Designing a minibinder for a bacterial HicB family antitoxin

The target is a type II toxin-antitoxin system HicB family antitoxin, possibly one domain of it: MPREYEYTVILEYDEEIDEYAALVPALPGCTSQGKTSEEALANVREAIRGHIEALRQLGREVPVEDRVKVAV

The starting binder is: SDELLLIIVKSLFVVLKQIMKQNDIDPKDIKKLKELLKEIKKYRDEKEVDEEQKEKIKEKLKEIKEILEDVQDDEAEILVELIDLVLNQ

Backbone model:
Amino acid sequence: MPREYEYTVILEYDEEIDEYAALVPALPGCTSQGKTSEEALANVREAIRGHIEALRQLGREVPVEDRVKVAV
Amino acid sequence: SDELLLIIVKSLFVVLKQIMKQNDIDPKDIKKLKELLKEIKKYRDEKEVDEEQKEKIKEKLKEIKEILEDVQDDEAEILVELIDLVLNQ
């Protein structure tokens, strides 16, 4: 198991709640929010940690991201 | 643990919105989900909750789960499993 996990986080401003949403595409359902982008990122870090722990308790594999470069 | 409970509560405000947008959910259930989110909003940014507050949150999570069980969506399925994990603690 990796010592550390690295995930892509998508930050979006949500006008309905006047906050930034942080979404983790590799971890469906793992999201958070904050009044600033910095707060949203800090909150999603904790959400990721808790989500990984929960996946392990459920006996599910923890997704690992990788990067692929493609010449076009 | 209380940490996972609060993490789920915090994430619901984004995840449920996405699930409602991506699925054709009965309008009555959409209204109920929005009411449930409004009722738990005061806990969203809390670092700690007492035992009475935890039971109130768990009651609302159970109601959310019951609506989501009929939704065929990968995010909804995982959210239901996470809620079950917390409810069984």

All structures and binding effects here come from a prediction model, not from laboratory measurement.

1. What do p.Asp74Glu and p.Glu75Ala do to the starting binder? Asp74 has no steady target contact, while Glu75 touches target Pro28 and hydrogen-bonds to the Gly29 backbone. Result: The design is far superior by the score and becomes the running best, the base for further substitutions. Both new residues touch Pro28, and the hydrogen bond disappears. The longer Glu74 may cover the proline better, but neither substitution is tested alone.

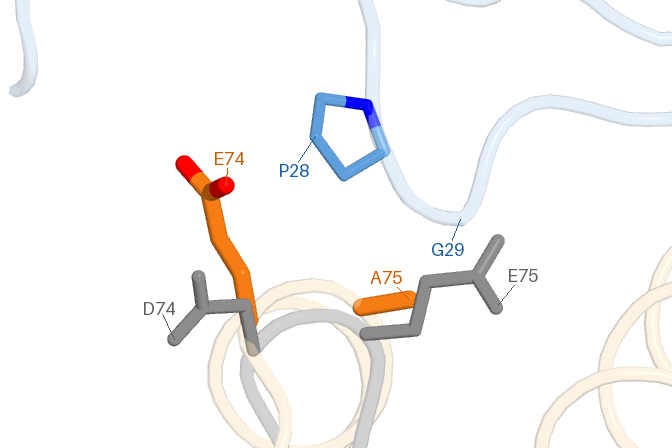
Binder p.Asp74Glu and p.Glu75Ala beside target Pro28 and Gly29, with old side chains gray, new ones orange and target residues blue. Throughout, dashed lines are the polar contacts of just the one model drawn; the description keeps to bonds found in a majority of the models.

2. In the binder's first helix, Ile7 rests against target Ala47. How does p.Ile7Asn fare? Result: The predicted effect is negative, so Ile7 stays. Asn7 only grazes target Glu46 and Gly50, and binder Leu4, Lys10 and Ser11 lose contacts. Here the amide apparently gives up a nonpolar contact without finding a polar partner.

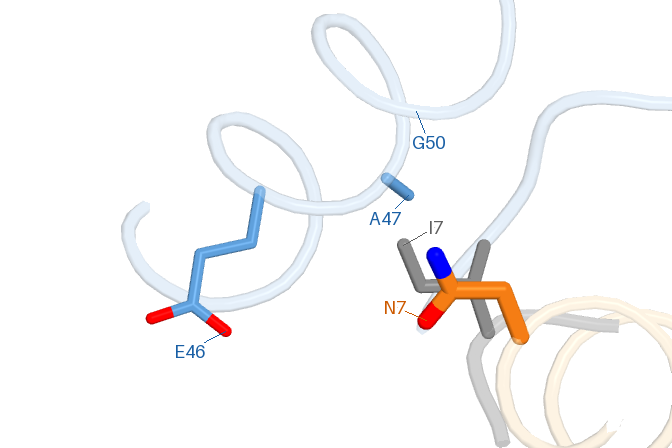
Binder p.Ile7Asn with target Glu46, Ala47 and Gly50.

3. Binder Lys17 forms salt bridges with target Asp14 and Glu16, while Leu82 brushes target His51, Ala54 and Leu58. What follows from p.Lys17Phe with p.Leu82Phe? Result: The pair is predicted to be harmless but no help, and is not kept. Phe17 lies against target Glu16 and Ile17, and Phe82 against His51, Ala54, Leu55 and Leu58. The added packing may offset the lost salt bridges and contacts shed elsewhere.

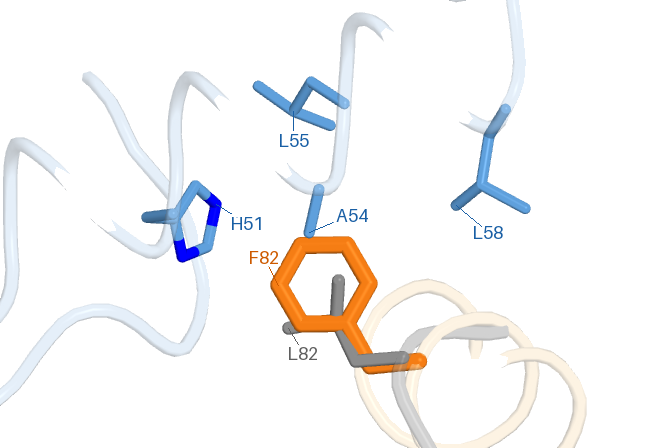
Binder p.Leu82Phe with target His51, Ala54, Leu55 and Leu58.

4. What about p.Val14Arg with p.Arg44Tyr? Binder Val14 sits on the target's strands at Ala21, Leu23, Thr31 and Gln33, and Arg44 pairs with target Glu19 and touches Gln33. Result: The design underperforms badly in silico and is dropped. The model finds no reliable placement for it. A long, charged arginine probably suits valine's largely nonpolar site poorly, though losing the Glu19 salt bridge could also matter.

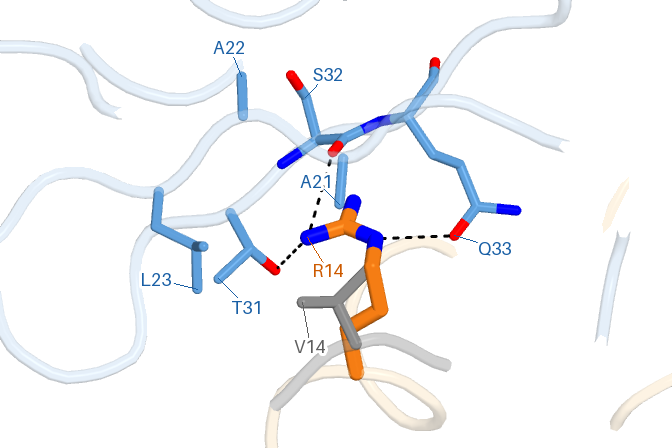
Binder p.Val14Arg with target Ala21, Leu23, Thr31 and Gln33.

5. Binder Ser11 touches and hydrogen-bonds with target Thr31, and Ile7 meets target Ala47. What happens when p.Ser11Thr accompanies p.Ile7Asn? Result: The pair is predicted to impair binding greatly and is discarded. Thr11 keeps the Thr31 contacts, but Asn7 only skims Gly50, and binder Leu4 and Leu85 leave target Ala54. The drop exceeds that of Asn7 alone, suggesting that threonine's extra methyl group is unwelcome here.

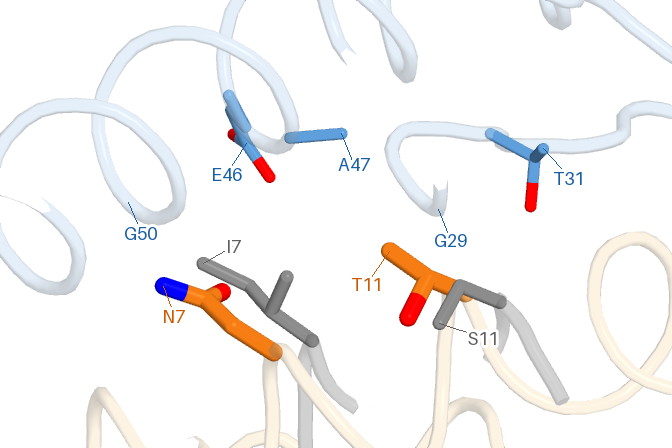
Binder p.Ser11Thr and p.Ile7Asn with target Gly29, Thr31, Glu46, Ala47 and Gly50.

6. How do p.Lys17Arg and p.Arg44His compare with the running best? Binder Lys17 pairs with target Asp14 and Glu16, and Arg44 with Glu19. Result: The design is far inferior by the score and is set aside. Arg17 retains its salt bridges, whereas His44 touches Gln33 without pairing with Glu19, and binder Lys10 loses its contacts. Histidine, shorter and mostly uncharged, is the likelier cause, though it is not isolated.

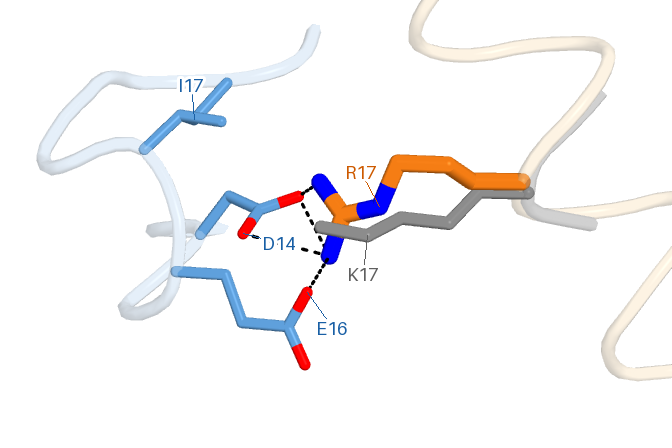
Binder p.Lys17Arg with target Asp14, Glu16 and Ile17.

7. Binder Glu81, in the fourth helix, touches target Leu58 and pairs with Arg60, while Lys17 pairs with target Asp14 and Glu16. What is the effect of p.Lys17Val plus p.Glu81Arg? Result: The predicted effect is strongly negative, and neither is kept. The binder's position becomes uncertain. Valine cannot form salt bridges, and Arg81 would face another positive charge, so both may contribute.

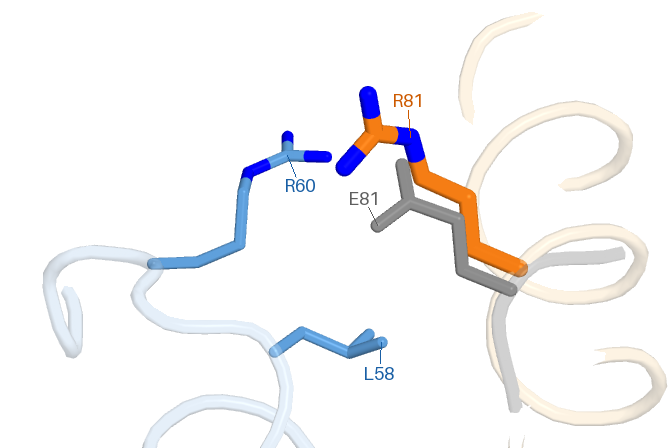
Binder p.Glu81Arg with target Leu58 and Arg60.

8. What comes of p.Leu4Phe with p.Ser11Lys? Binder Leu4 leans on target Ala54, and Ser11 lies against target Thr31. Result: The pair is predicted to be very harmful and is rejected. No dependable complex emerges. Lysine may be too large for serine's place, in line with the threonine result, but a role for Phe4 cannot be excluded.

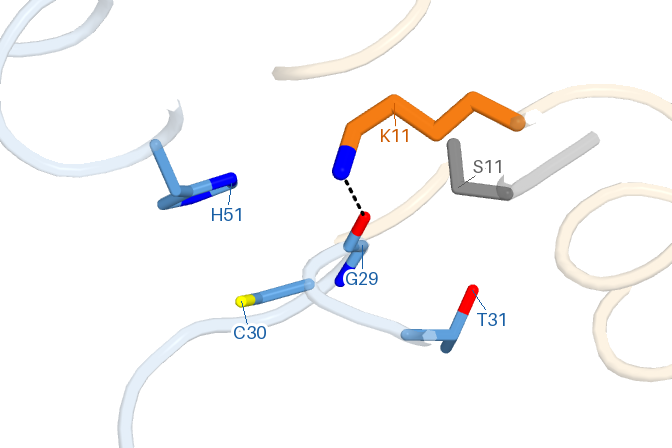
Binder p.Ser11Lys with target Gly29, Cys30, Thr31 and His51.

9. Binder Ala75 touches target Pro28, and Leu82 lightly meets target His51, Ala54 and Leu58. How do p.Ala75Ile and p.Leu82Met perform? Result: They underperform in silico, leaving the running best unchanged. Ile75 still touches Pro28 and Met82 settles against His51 and Ala54, but binder Lys10 loses its hold on target Gln33 and Asn43. Added bulk at position 75 may shift the binder, though the contacts do not single out a cause.

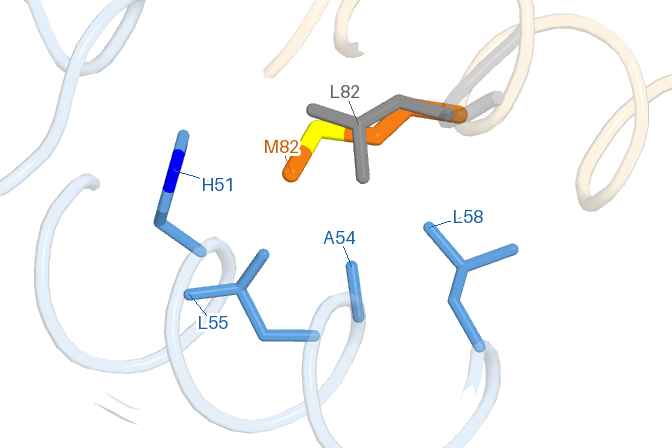
Binder p.Leu82Met with target His51, Ala54, Leu55 and Leu58.

10. What do p.Ile7Phe and p.Ile78Glu bring? These binder isoleucines contact target Ala47 and Pro28, respectively. Result: Predicted binding is severely impaired, so both isoleucines remain. The model cannot place this binder with confidence. Glu78 may bury a charge against the proline, and Phe7 may crowd the target's helix.

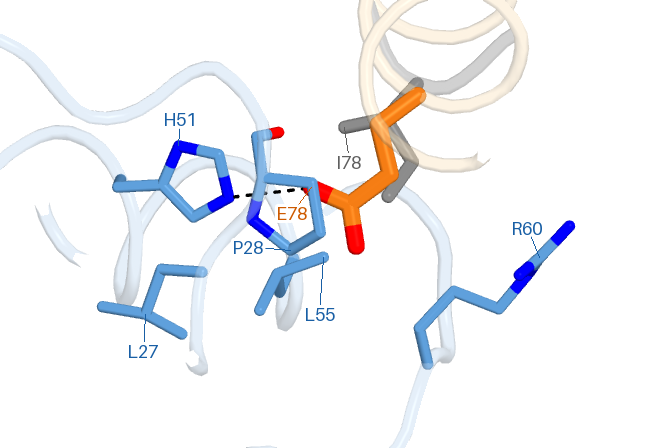
Binder p.Ile78Glu with target Leu27, Pro28, His51, Leu55 and Arg60.

11. Tyr43, in the binder's second helix, has no steady target contact. What does p.Tyr43Phe do? Result: By the score it is inferior, and tyrosine stays. Phe43 makes no steady contact either, although binder Lys10 loses touch with target Asn43. The contacts do not explain why removing this hydroxyl matters.

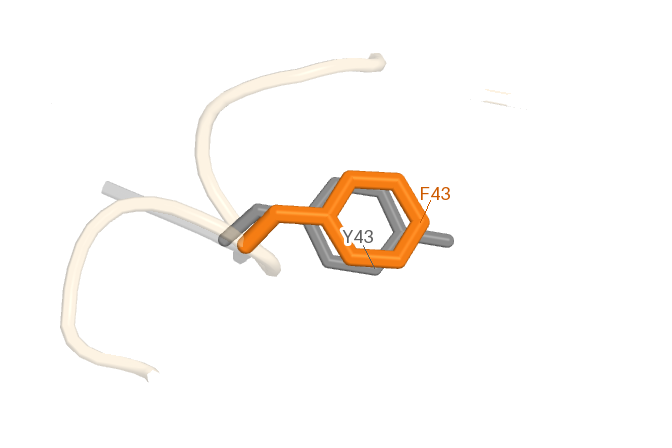
Binder p.Tyr43Phe, with no target residue close enough to be drawn.

12. Binder Val15 and Ala75 meet a target loop at Gly29 and Pro28, respectively. How does it respond to p.Val15Met with p.Ala75Val? Result: The predicted effect is large and negative, and the pair is dropped. No trustworthy binding arrangement is found. Both side chains grow, perhaps beyond the room this loop allows.

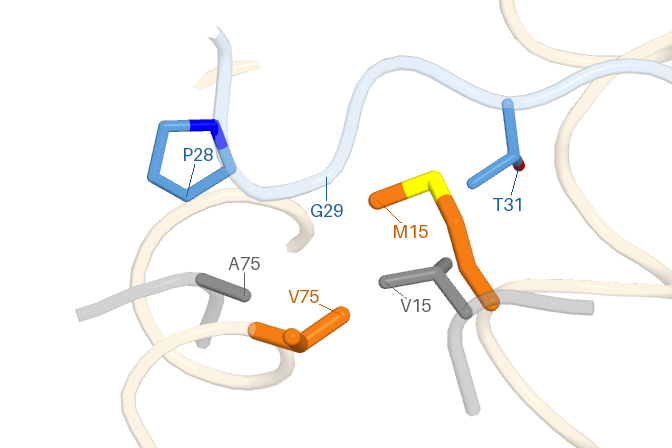
Binder p.Ala75Val and p.Val15Met with target Pro28, Gly29 and Thr31.

13. What happens with p.Lys10Val and p.Val15Asn? Binder Lys10 touches target Asn43 and has a backbone hydrogen bond with Gln33, while Val15 touches Gly29. Result: The design heavily underperforms the running best in silico and is discarded. Asn15 gains a hydrogen bond to the Gly29 backbone, but Val10 only brushes target Ser32 and Gln33. The new bond apparently cannot make up for losing lysine's reach or the nonpolar side chain at position 15.

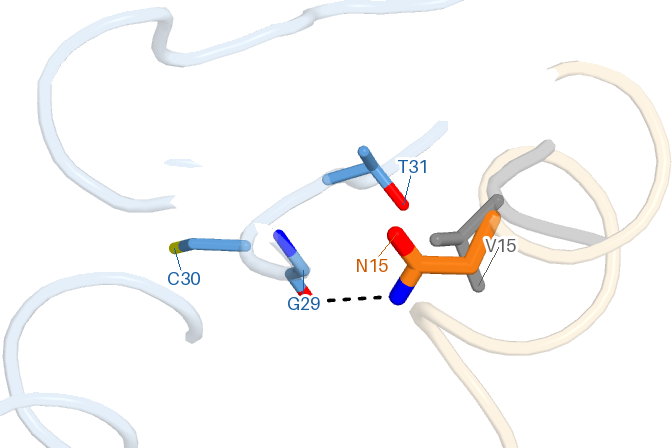
Binder p.Val15Asn with target Gly29, Cys30 and Thr31.

14. Binder Glu3 has no steady contact, though it lay near target Glu46 in the starting complex, and Leu82 grazes target His51, Ala54 and Leu58. What do p.Glu3Phe and p.Leu82Ile do? Result: They are predicted to improve binding, giving a new running best. Phe3 covers target Gly50, Ile82 meets His51 and Ala54, and binder Ile7 now also reaches Glu46. Glycine leaves room for a ring, and removing like charge may help, but the credit cannot be divided between the substitutions.

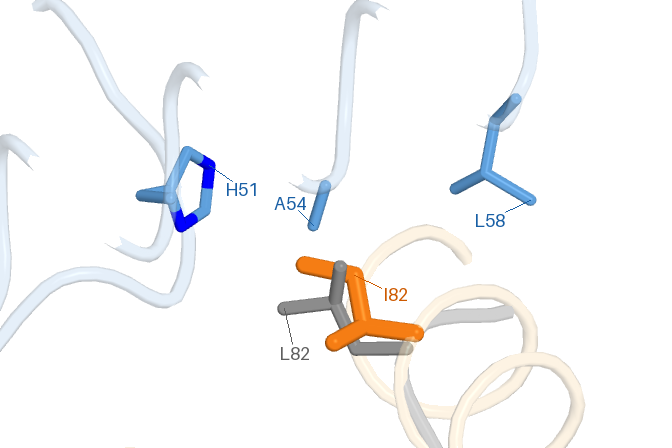
Binder p.Leu82Ile with target His51, Ala54 and Leu58.

15. With binder Ile7 now against target Glu46 and Ala47, how does p.Ile7Lys fare? Result: It is predicted to be very harmful and is not adopted. Lys7 forms a salt bridge with Glu46 and a hydrogen bond to its backbone, but binder Leu4 loses target Gly50 and Ala54, and Lys10 loses its Gln33 bond. Accommodating the long side chain seems to cost more than the charge pair returns.

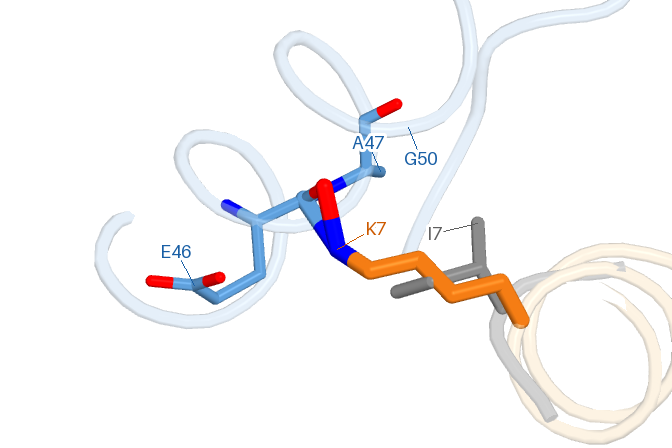
Binder p.Ile7Lys with target Glu46, Ala47 and Gly50.

16. Binder Ala75 rests on target Pro28. What changes with p.Ala75Ser? Result: The predicted effect is about neutral, and alanine stays. Ser75 keeps the proline contact and restores the hydrogen bond to the Gly29 backbone. That bond seems to add little, perhaps because it merely replaces bonds to water.

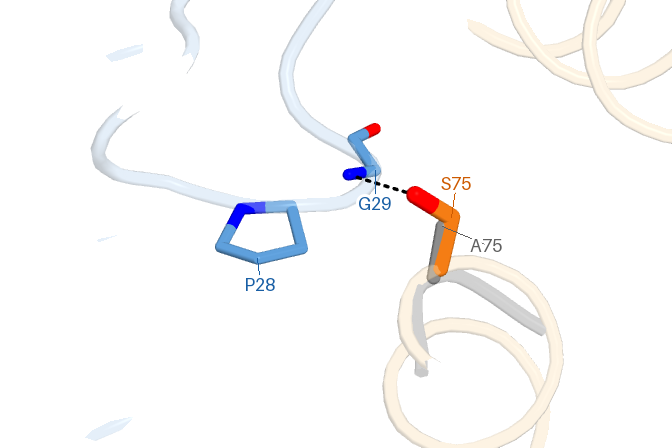
Binder p.Ala75Ser with target Pro28 and Gly29.

17. What does p.Ile7Asn do in the current binder, where Ile7 touches target Glu46 and Ala47? Result: It is predicted to be helpful and joins the running best. Asn7 hydrogen-bonds to the Glu46 backbone and lies against Gly50, while binder Phe3 gains target Arg49 and Leu4 trades Ala54 for Glu53. This substitution scored worse in design 2, so Phe3, Ile82 or both probably position the helix where the amide can find a partner.

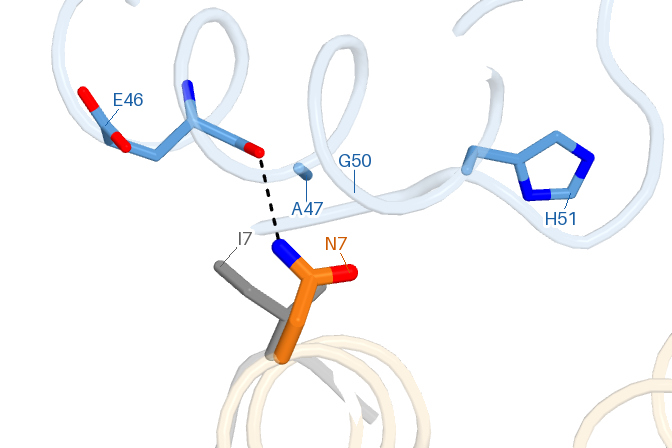
Binder p.Ile7Asn with target Glu46, Ala47, Gly50 and His51.

The best design overall carries p.Glu3Phe, p.Ile7Asn, p.Asp74Glu, p.Glu75Ala and p.Leu82Ile. It is far superior to the start by the score, with a confidently predicted interface. Its sequence is: SDFLLLNIVKSLFVVLKQIMKQNDIDPKDIKKLKELLKEIKKYRDEKEVDEEQKEKIKEKLKEIKEILEDVQDEAAEILVEIIDLVLNQ

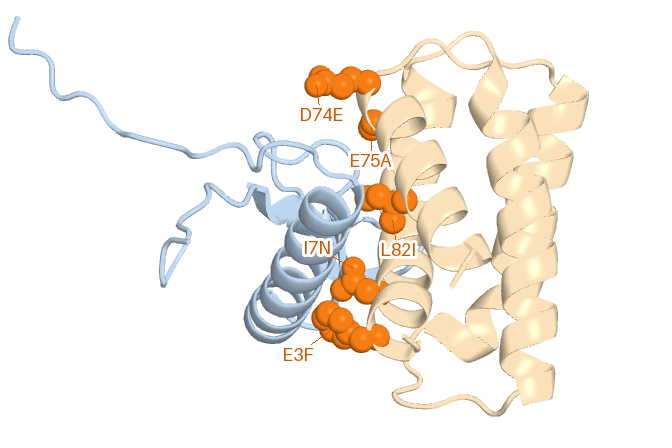
The final complex, with the target pale blue, the binder pale orange and side chains that differ from the start as orange spheres.

For this target, the predictions favor close packing flanked by complementary charges, although many positions were varied only in pairs. Against the target's strands and Gly29, they favor small Ser11 and compact, nonpolar Val14 and Val15, with long Lys10 reaching Asn43. Around target Pro28, they favor binder Glu74, nonpolar Ile78 and a small alanine or serine at 75. Along the target's helix, aromatic Phe3 covers Gly50, while Ile82 and Leu85 meet Ala54; Asn7 is favored only in the binder with Phe3 and Ile82.

The favored charges are binder Arg44 opposite target Glu19, Glu81 opposite Arg60, and Lys17 opposite Asp14 and Glu16, although Phe17 is tolerated alongside Phe82. The predictions argue against lysine at 7, bulk at 11, 15 or 75, charge at 14 or 78, a positive residue at 81 and removal of the Tyr43 hydroxyl. They also discourage gaining a hydrogen bond or salt bridge at the expense of neighboring contacts.